An arginine on a helix of the target, met by an aspartate and by aromatic rings from the binder, is the landmark of this site. The target is a bacterial cysteine-rich CPCC domain-containing protein, possibly just one domain of it, and the binder is an antibody Fv. Every structure and outcome here is a computed prediction, and none has been checked by experiment.

Target sequence: MHHRKQAAGMTSDPQDSPLPCPCCDRKTLGERGGYEICAVCGWEDDGQDDDNADEVLGGPNGALSLTQARVNYRQFGASARERVTRVRPPRPDEL

Starting design: VH: QITLKESGPTLVKPTQTLTLTCTFSGFSLDAPLVVISWIRQPPGKALEWLALIFRDGYPENNPSLKSRLTVTKDTSKNQVVLTMTNMDPVDTATYYCARIYKEEGVDYWGQGTLVTVSS VL: DIQMTQSPSSLSTSVGDRVTITCRASQGVDDSVAWYQQKPGKAPKLLIYEASTLYSGVASRFSGSGSGTDFTFTISSLQPEDVATYFCQQTWSSPLTFGQGTKLEIK

Predicted starting complex, target first:
């Protein structure tokens, strides 16, 4: 259901580096395609990337495509408006 | 040095339209993750969230007040304006202008202005 | 809409006592809960956000915990200046609803 931003901290151990979120490009994801919610932008990673960014898959991000989520992030700092109160700026180690 | 201040009438009659202006300083609405919100508190009662407005002017209004609310901004004046139609005595409350910043919730509040709705 | 049910509605206790106030959300809000202090005639003041993160400049005797639907706000050792009304807010989804408040008094 909902995977809070706890995953960005819980999956990072000394031997593993977080992966870039496809929406905001910040290193917040423990793995790709695991439905983890990015703590910086709020995108729920359904595995979309550049190849299918324009598609609306209808999963956890509803009617939102990755392309639109990227535009939203640039415009107001989150993948969707309802995520603005659930996210934070990137930390230095996530850049 | 972040401040917000509400201004407008303190007494309105039933059925009239209330217009309140929030003037703020010390921050930019153009920054990511910053929104301006309106919140009210009837005397002795709970806080009620009314609306917010994003940096691009997109508003979100409390659905319980439906089309009674309009929120607009004037970035050149550092102002956000709340308009509330068809006022009723039940709308008597202190009205706050507030800043919401990312996951912090409301980190700065104006001092509030009491609006009394009566004949 | 997500309702925030706060308890108790009022509480009277002694200086130095531990104070516990709870909020329950009507549906899951992860950790998107903030806690505010409001003194009479004043605007509220943010104390805790994201359920447990202390806002800058807030005394360390204040703390919060919880996730999902059940949240707790604690004052570890009550001070005279802590007399106020305290309330929670969910920041998960609009409308960003508040609890009804807890009036805290000293015996």

Binder residues are marked HC for the heavy chain or LC for the light chain, and numbering runs sequentially along each chain rather than following an antibody scheme. The landmark, target Arg81, lies in the main contact stretch, from Gln75 to Pro89. Each round is built on and compared with the incumbent, the best design so far.

Q: HC Arg55 in CDR-H2 hydrogen bonds to the backbone of target Gln75 and rests against Gln75 and Phe76, while HC Lys102 in CDR-H3 lies against target Pro89. What do HC p.Arg55Gly and HC p.Lys102Gln do together?

A: Predicted affinity increases, and the pair is carried forward. HC Gly55 has no lasting contact with the target, and HC Gln102 still meets target Pro89. Shedding positive charge near an arginine-rich surface may help, though neither swap can be credited alone.

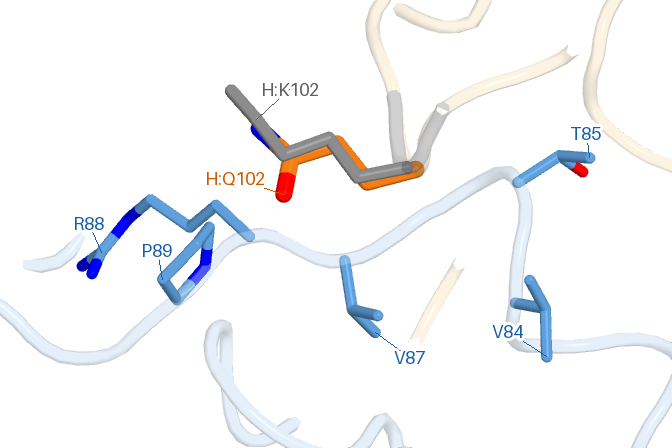
HC p.Lys102Gln is shown with the old side chain in gray, the new one in orange, and target Val84, Thr85, Val87, Arg88 and Pro89 in blue. Only one of the repeated predictions is pictured each time, with dashes for its possible hydrogen bonds; the discussion ignores those that don't recur across predictions.

Q: HC Tyr101 in CDR-H3 only grazes target Pro89. How does HC p.Tyr101Val fare?

A: It is predicted to bind far more weakly, so the incumbent stays. The variant cannot be placed reliably on the target. So faint a contact does not explain the loss; the ring may support the loop in a way that a short, branched valine cannot.

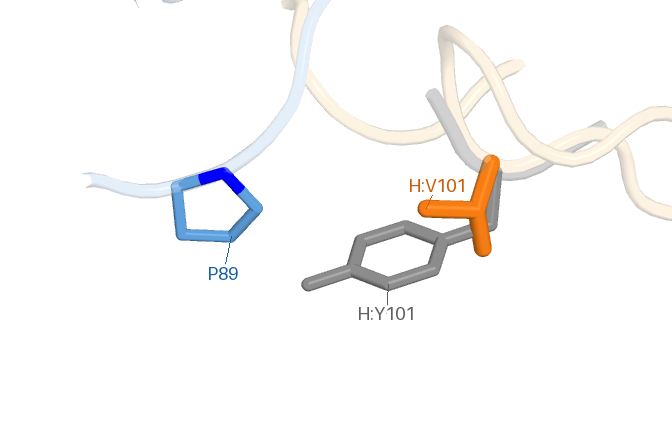
HC p.Tyr101Val is laid onto the earlier design's pose beside target Pro89.

Q: HC Leu29 in CDR-H1 makes no regular target contact, and LC Thr91 in CDR-L3 has a backbone hydrogen bond with target Thr85. What comes of HC p.Leu29Phe with LC p.Thr91Leu?

A: The round brings a predicted gain, and both swaps join the incumbent. LC Leu91 keeps the bond and also nestles against target Thr85, although HC Glu103 loses touch with target Arg86. HC Phe29 stays off the target. The added nonpolar contact is a plausible cause, but the phenylalanine could contribute indirectly.

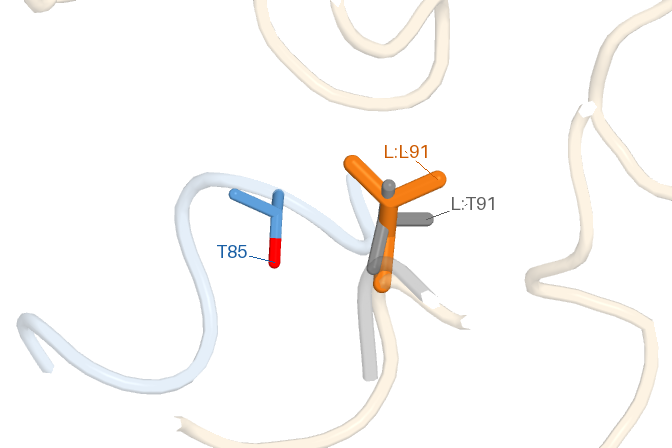
LC p.Thr91Leu appears next to target Thr85.

Q: With LC Leu91 both bonded to and leaning on target Thr85, what is the effect of LC p.Leu91Tyr?

A: Predicted affinity decreases, and the leucine is retained. Tyrosine makes the same contacts, so these do not account for the difference. Its larger, rigid ring may fit the space less comfortably.

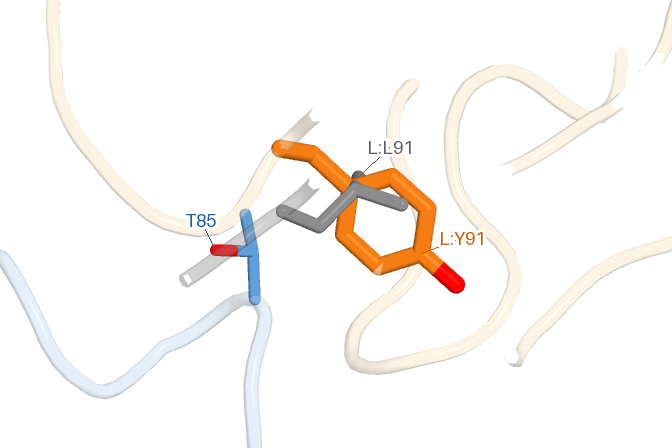
LC p.Leu91Tyr is drawn with target Thr85.

Q: LC Asp30 in CDR-L1 has no settled partner on the target, and LC Ser93 in CDR-L3 just brushes target Arg86. What happens with LC p.Asp30Glu plus LC p.Ser93Pro?

A: A large predicted loss follows, and neither swap is kept. No dependable model of the complex emerges. Proline restricts the backbone and might distort CDR-L3, but its effect cannot be separated from that of the longer acid.

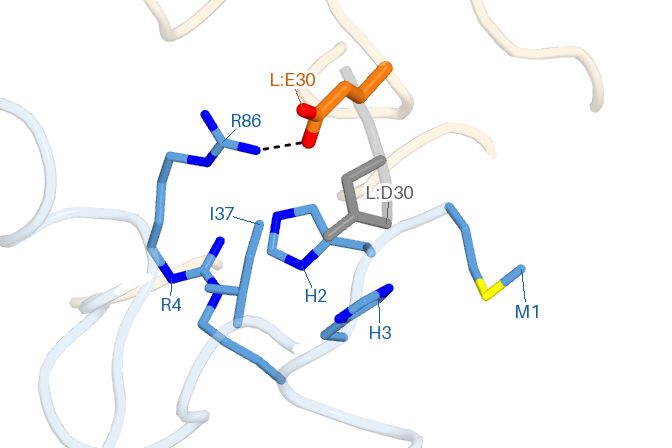
LC p.Asp30Glu is shown with target Met1, His2, His3, Arg4, Ile37 and Arg86.

Q: Starting from the same unengaged LC Asp30, what does LC p.Asp30Asn do?

A: This variant is predicted to bind more tightly and becomes the incumbent. LC Asn30 hydrogen bonds to the backbone of target His3 and Lys5 and lies against Arg4. Asparagine is about the size of aspartate but can donate hydrogen bonds, which probably suits the exposed backbone near the target's N-terminus.

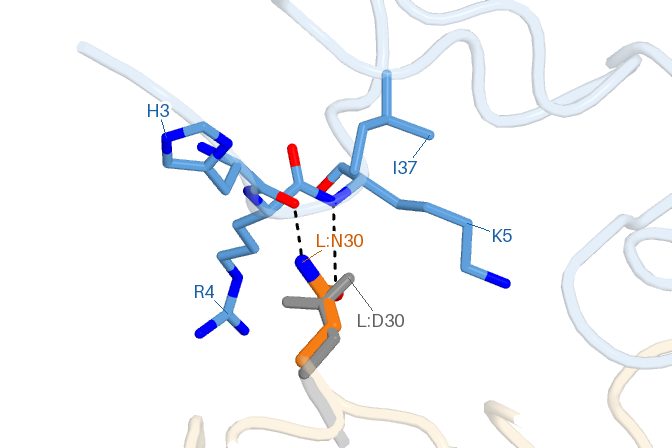
LC p.Asp30Asn appears with target His3, Arg4, Lys5 and Ile37.

Q: HC Asp56 in CDR-H2 forms a salt bridge with target Arg81. How does HC p.Asp56Asn compare?

A: Predicted affinity decreases sharply, and the aspartate stays. The variant has no trustworthy bound arrangement. Since the amide preserves the size while removing the charge, the ionic pairing with target Arg81 is likely to be what matters.

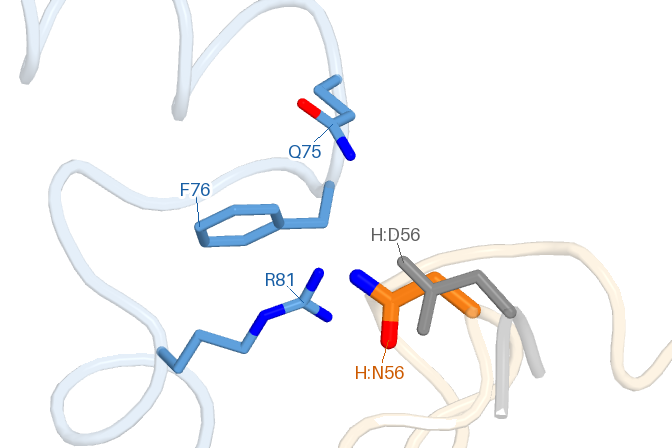
HC p.Asp56Asn is overlaid on the earlier design's pose with target Gln75, Phe76 and Arg81.

Q: HC Glu103 in CDR-H3 forms a salt bridge with target Lys5, shares a backbone-to-backbone hydrogen bond with Val87, and rests on Val87 and Arg88. What follows from HC p.Glu103Leu?

A: The design is predicted to bind more weakly and is set aside. Leucine keeps the contacts with target Val87 and Arg88 and reaches Arg86, but the salt bridge is gone. LC Asn30 also lets go of target His3, Arg4 and Lys5, suggesting that the acid helps hold the N-terminal segment nearby in this incumbent.

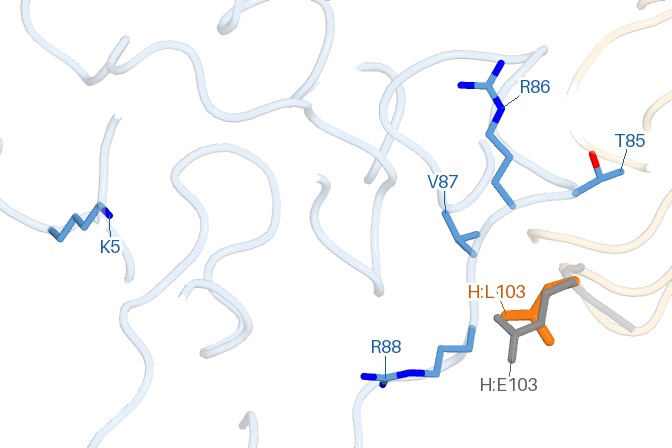
HC p.Glu103Leu is drawn among target Lys5, Thr85, Arg86, Val87 and Arg88.

Q: HC Glu60 in CDR-H2 makes only glancing contact with target Arg81 and Glu82. Where does HC p.Glu60Asn leave the design?

A: Predicted affinity is essentially unchanged, and the incumbent stands. HC Asn60 has no persistent target contact, while HC Leu33 in CDR-H1 gains a main-chain hydrogen bond with target Phe76. The glutamate seems too peripheral for its charge to count for much.

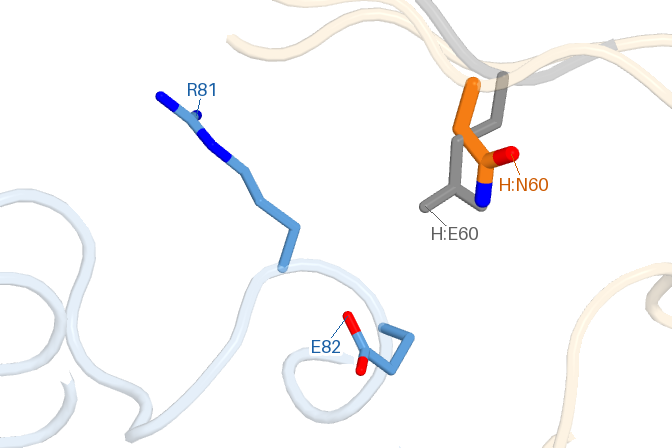
HC p.Glu60Asn is shown near target Arg81 and Glu82.

Q: HC Gln102 now lies against target Arg88 and Pro89. What is the result of HC p.Gln102Gly?

A: Predicted affinity increases, making this the new incumbent. Glycine only skims target Val84, Thr85 and Val87, but HC Leu33 now settles against target Arg88 and Pro89 and gains the main-chain bond with Phe76. Meanwhile, HC Glu103 loses its salt bridge to target Lys5, and LC Asn30 loses its contacts with target His3 and Arg4. Removing the side chain apparently makes room for a closer fit that outweighs those losses.

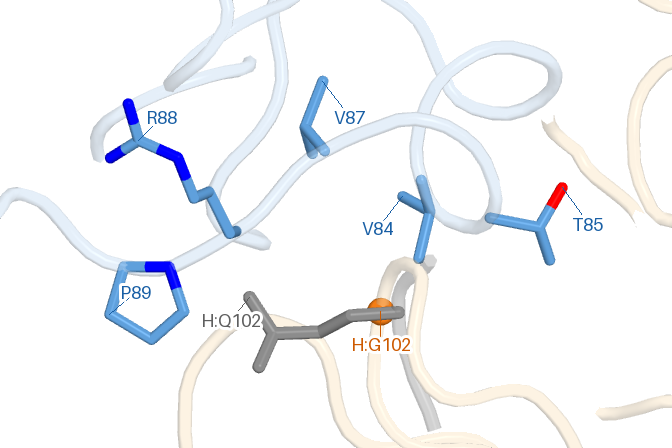
HC p.Gln102Gly appears with target Val84, Thr85, Val87, Arg88 and Pro89.

Q: HC Tyr101 now rests on target Pro89, and LC Leu91 sits against target Thr85 with its backbone hydrogen bond. How do HC p.Tyr101Met and LC p.Leu91Asp fare together?

A: They give a predicted loss and are dropped. Both new residues keep the old contacts, and HC Leu33 even adds contact with target Val84 and Val87, so the contacts offer no explanation. Partly burying an acid or giving up the aromatic ring could each carry a cost.

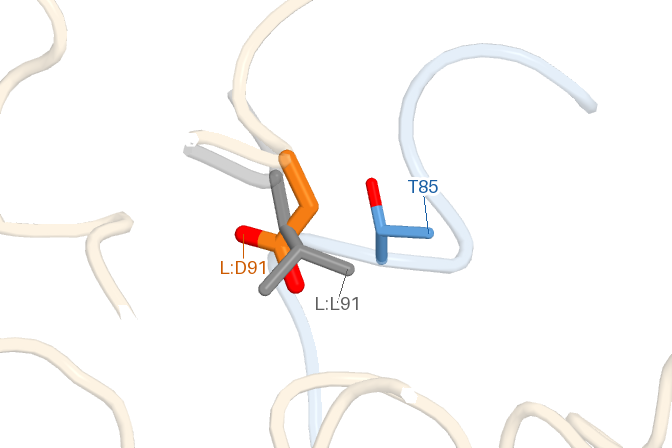
LC p.Leu91Asp is shown beside target Thr85.

Q: In this incumbent, HC Asp56 hydrogen bonds to target Gln75 as well as pairing with Arg81. What does HC p.Asp56Thr do?

A: The variant is predicted to bind much more weakly and is not kept. Its position on the target is uncertain. Threonine can form hydrogen bonds, but its neutral hydroxyl is presumably a poor substitute for a carboxylate facing arginine.

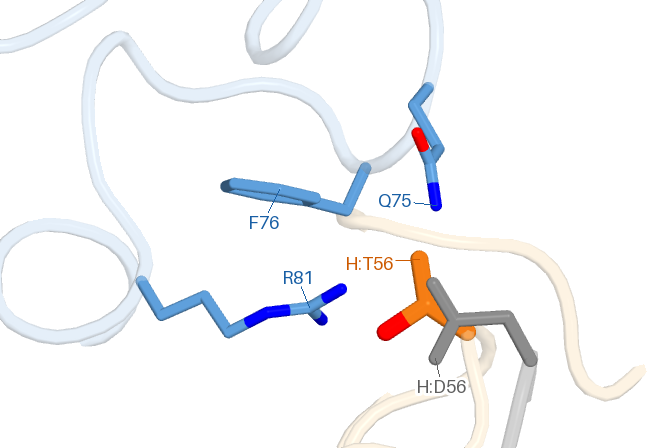
HC p.Asp56Thr is laid onto the earlier design's pose near target Gln75, Phe76 and Arg81.

Q: Given the same links from HC Asp56 to target Gln75 and Arg81, what about HC p.Asp56Gln?

A: The predicted loss is again large, and the incumbent remains. No convincing complex is modelled. Neutral polar side chains of different lengths and shapes all fall short here, which strengthens the inference that the negative charge is important.

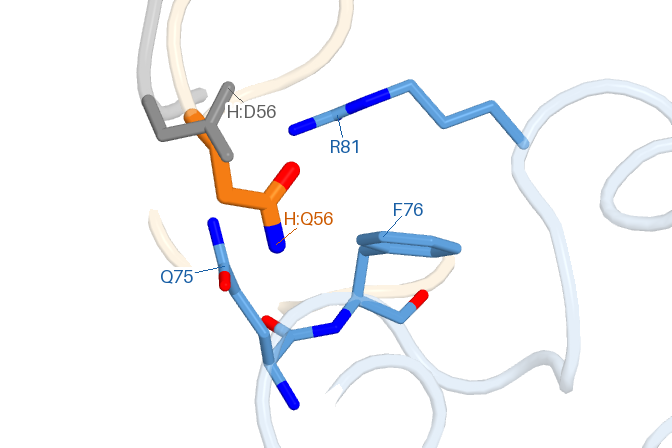
HC p.Asp56Gln is superimposed on the earlier design's pose with target Gln75, Phe76 and Arg81.

Q: HC Gly102 lightly touches target Val84, Thr85 and Val87. How does the design respond to HC p.Gly102Ile?

A: Predicted affinity decreases steeply, so glycine is retained. The variant finds no reliable placement. Flexible lysine and glutamine are accommodated here in earlier designs, so the trouble may be bulky nonpolar branching close to the backbone.

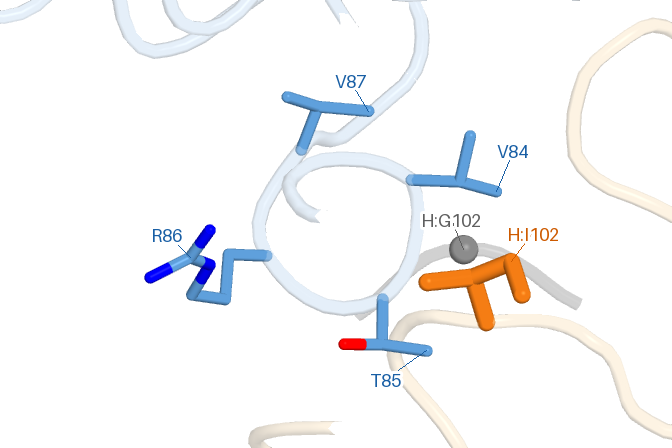
HC p.Gly102Ile is drawn with target Val84, Thr85, Arg86 and Val87.

Q: HC Leu33 shares a main-chain hydrogen bond with target Phe76 and lies against Gly77, Arg88 and Pro89, the last of which HC Tyr101 also meets. What comes of HC p.Leu33Glu with HC p.Tyr101His?

A: The pair is predicted to bind far more weakly and is discarded. The binder shifts on the target. HC Glu33 keeps the main-chain bond but trades its other contacts for target Val87, and HC His101 scarcely reaches target Pro89. More polar side chains probably suit the surface around this proline poorly, though the round cannot apportion the loss.

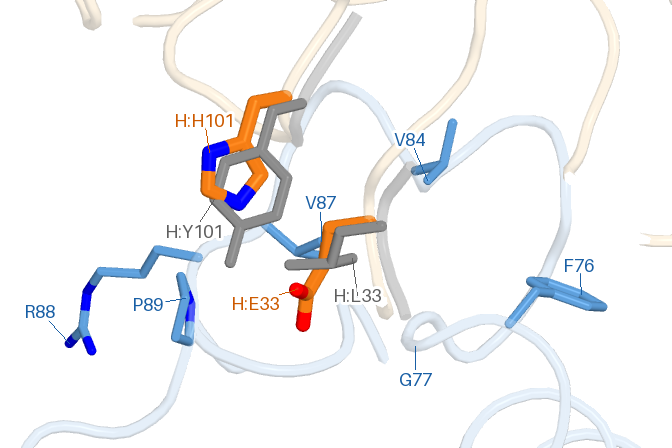
HC p.Leu33Glu and HC p.Tyr101His appear with target Phe76, Gly77, Val84, Val87, Arg88 and Pro89.

Q: HC Tyr101 leans on target Pro89, and HC Gly102 skims target Val84, Thr85 and Val87. What happens when HC p.Tyr101Val accompanies HC p.Gly102Leu?

A: A large predicted loss leaves the incumbent in place. The bound arrangement is too uncertain to read contacts from. The result agrees with the earlier valine swap, and leucine may add crowding, but its own effect is not isolated.

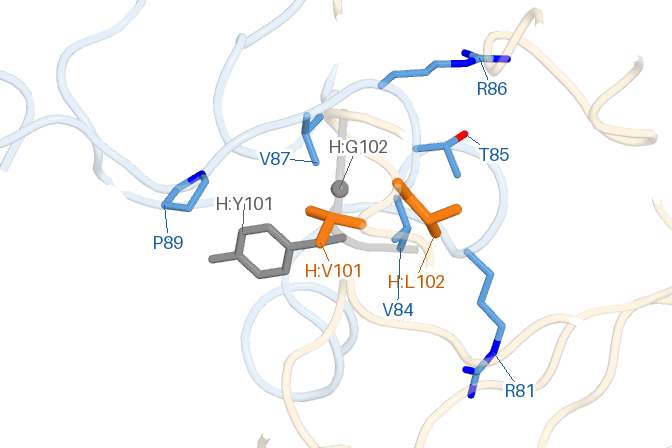
HC p.Gly102Leu and HC p.Tyr101Val are overlaid on the earlier design's pose with target Arg81, Val84 to Val87, and Pro89.

Q: LC Trp92 in CDR-L3 lies along target Arg86 and has a backbone hydrogen bond with it. What is the effect of LC p.Trp92Gln?

A: Predicted affinity holds about level, and the tryptophan stays. Glutamine preserves both the bond and the packing, which suggests that neither depends on an aromatic ring.

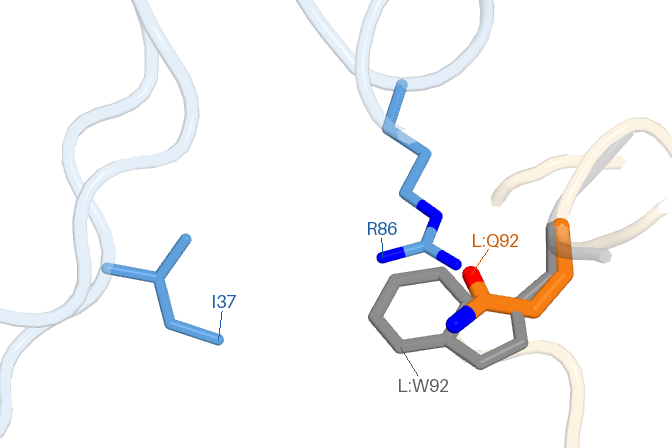
LC p.Trp92Gln is shown with target Ile37 and Arg86.

The best design overall is the incumbent established by HC p.Gln102Gly, and it is predicted to bind far more tightly than the start, with a confidently modelled interface. Relative to the start, it carries HC p.Leu29Phe, HC p.Arg55Gly, HC p.Lys102Gly, LC p.Asp30Asn and LC p.Thr91Leu.

Final design: VH: QITLKESGPTLVKPTQTLTLTCTFSGFSFDAPLVVISWIRQPPGKALEWLALIFGDGYPENNPSLKSRLTVTKDTSKNQVVLTMTNMDPVDTATYYCARIYGEEGVDYWGQGTLVTVSS VL: DIQMTQSPSSLSTSVGDRVTITCRASQGVNDSVAWYQQKPGKAPKLLIYEASTLYSGVASRFSGSGSGTDFTFTISSLQPEDVATYFCQQLWSSPLTFGQGTKLEIK

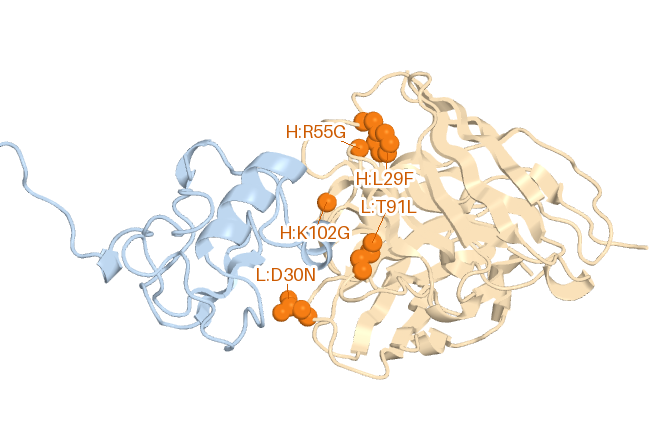
The whole final complex shows the target in pale blue and the binder in pale orange, with side chains that differ from the start as orange spheres.

Against this target, the predictions favor an aspartate at HC 56 to meet target Arg81 and Gln75, with HC Phe54 and HC Tyr58 lying against the arginine. Around target Pro89, they favor a nonpolar leucine at HC 33 and an aromatic tyrosine at HC 101, with glycine at HC 102 leaving room. Glutamate is preferred to leucine at HC 103, whose backbone pairs with that of target Val87.

On the light chain, positions 91 and 92 hold target Thr85 and Arg86 through backbone hydrogen bonds and packing. The predictions lean toward a medium-sized nonpolar side chain at LC 91 and accept either tryptophan or glutamine at LC 92. They also prefer asparagine to aspartate at LC 30, although its contacts with the target's N-terminus fade in the final model.

The clearest things to avoid, by these predictions, are a neutral replacement for HC Asp56, valine at HC 101 and branched bulk at HC 102, with a smaller penalty for tyrosine at LC 91. An acid at HC 33 or LC 91 and a proline at LC 93 also warrant caution, though each is seen only alongside another swap.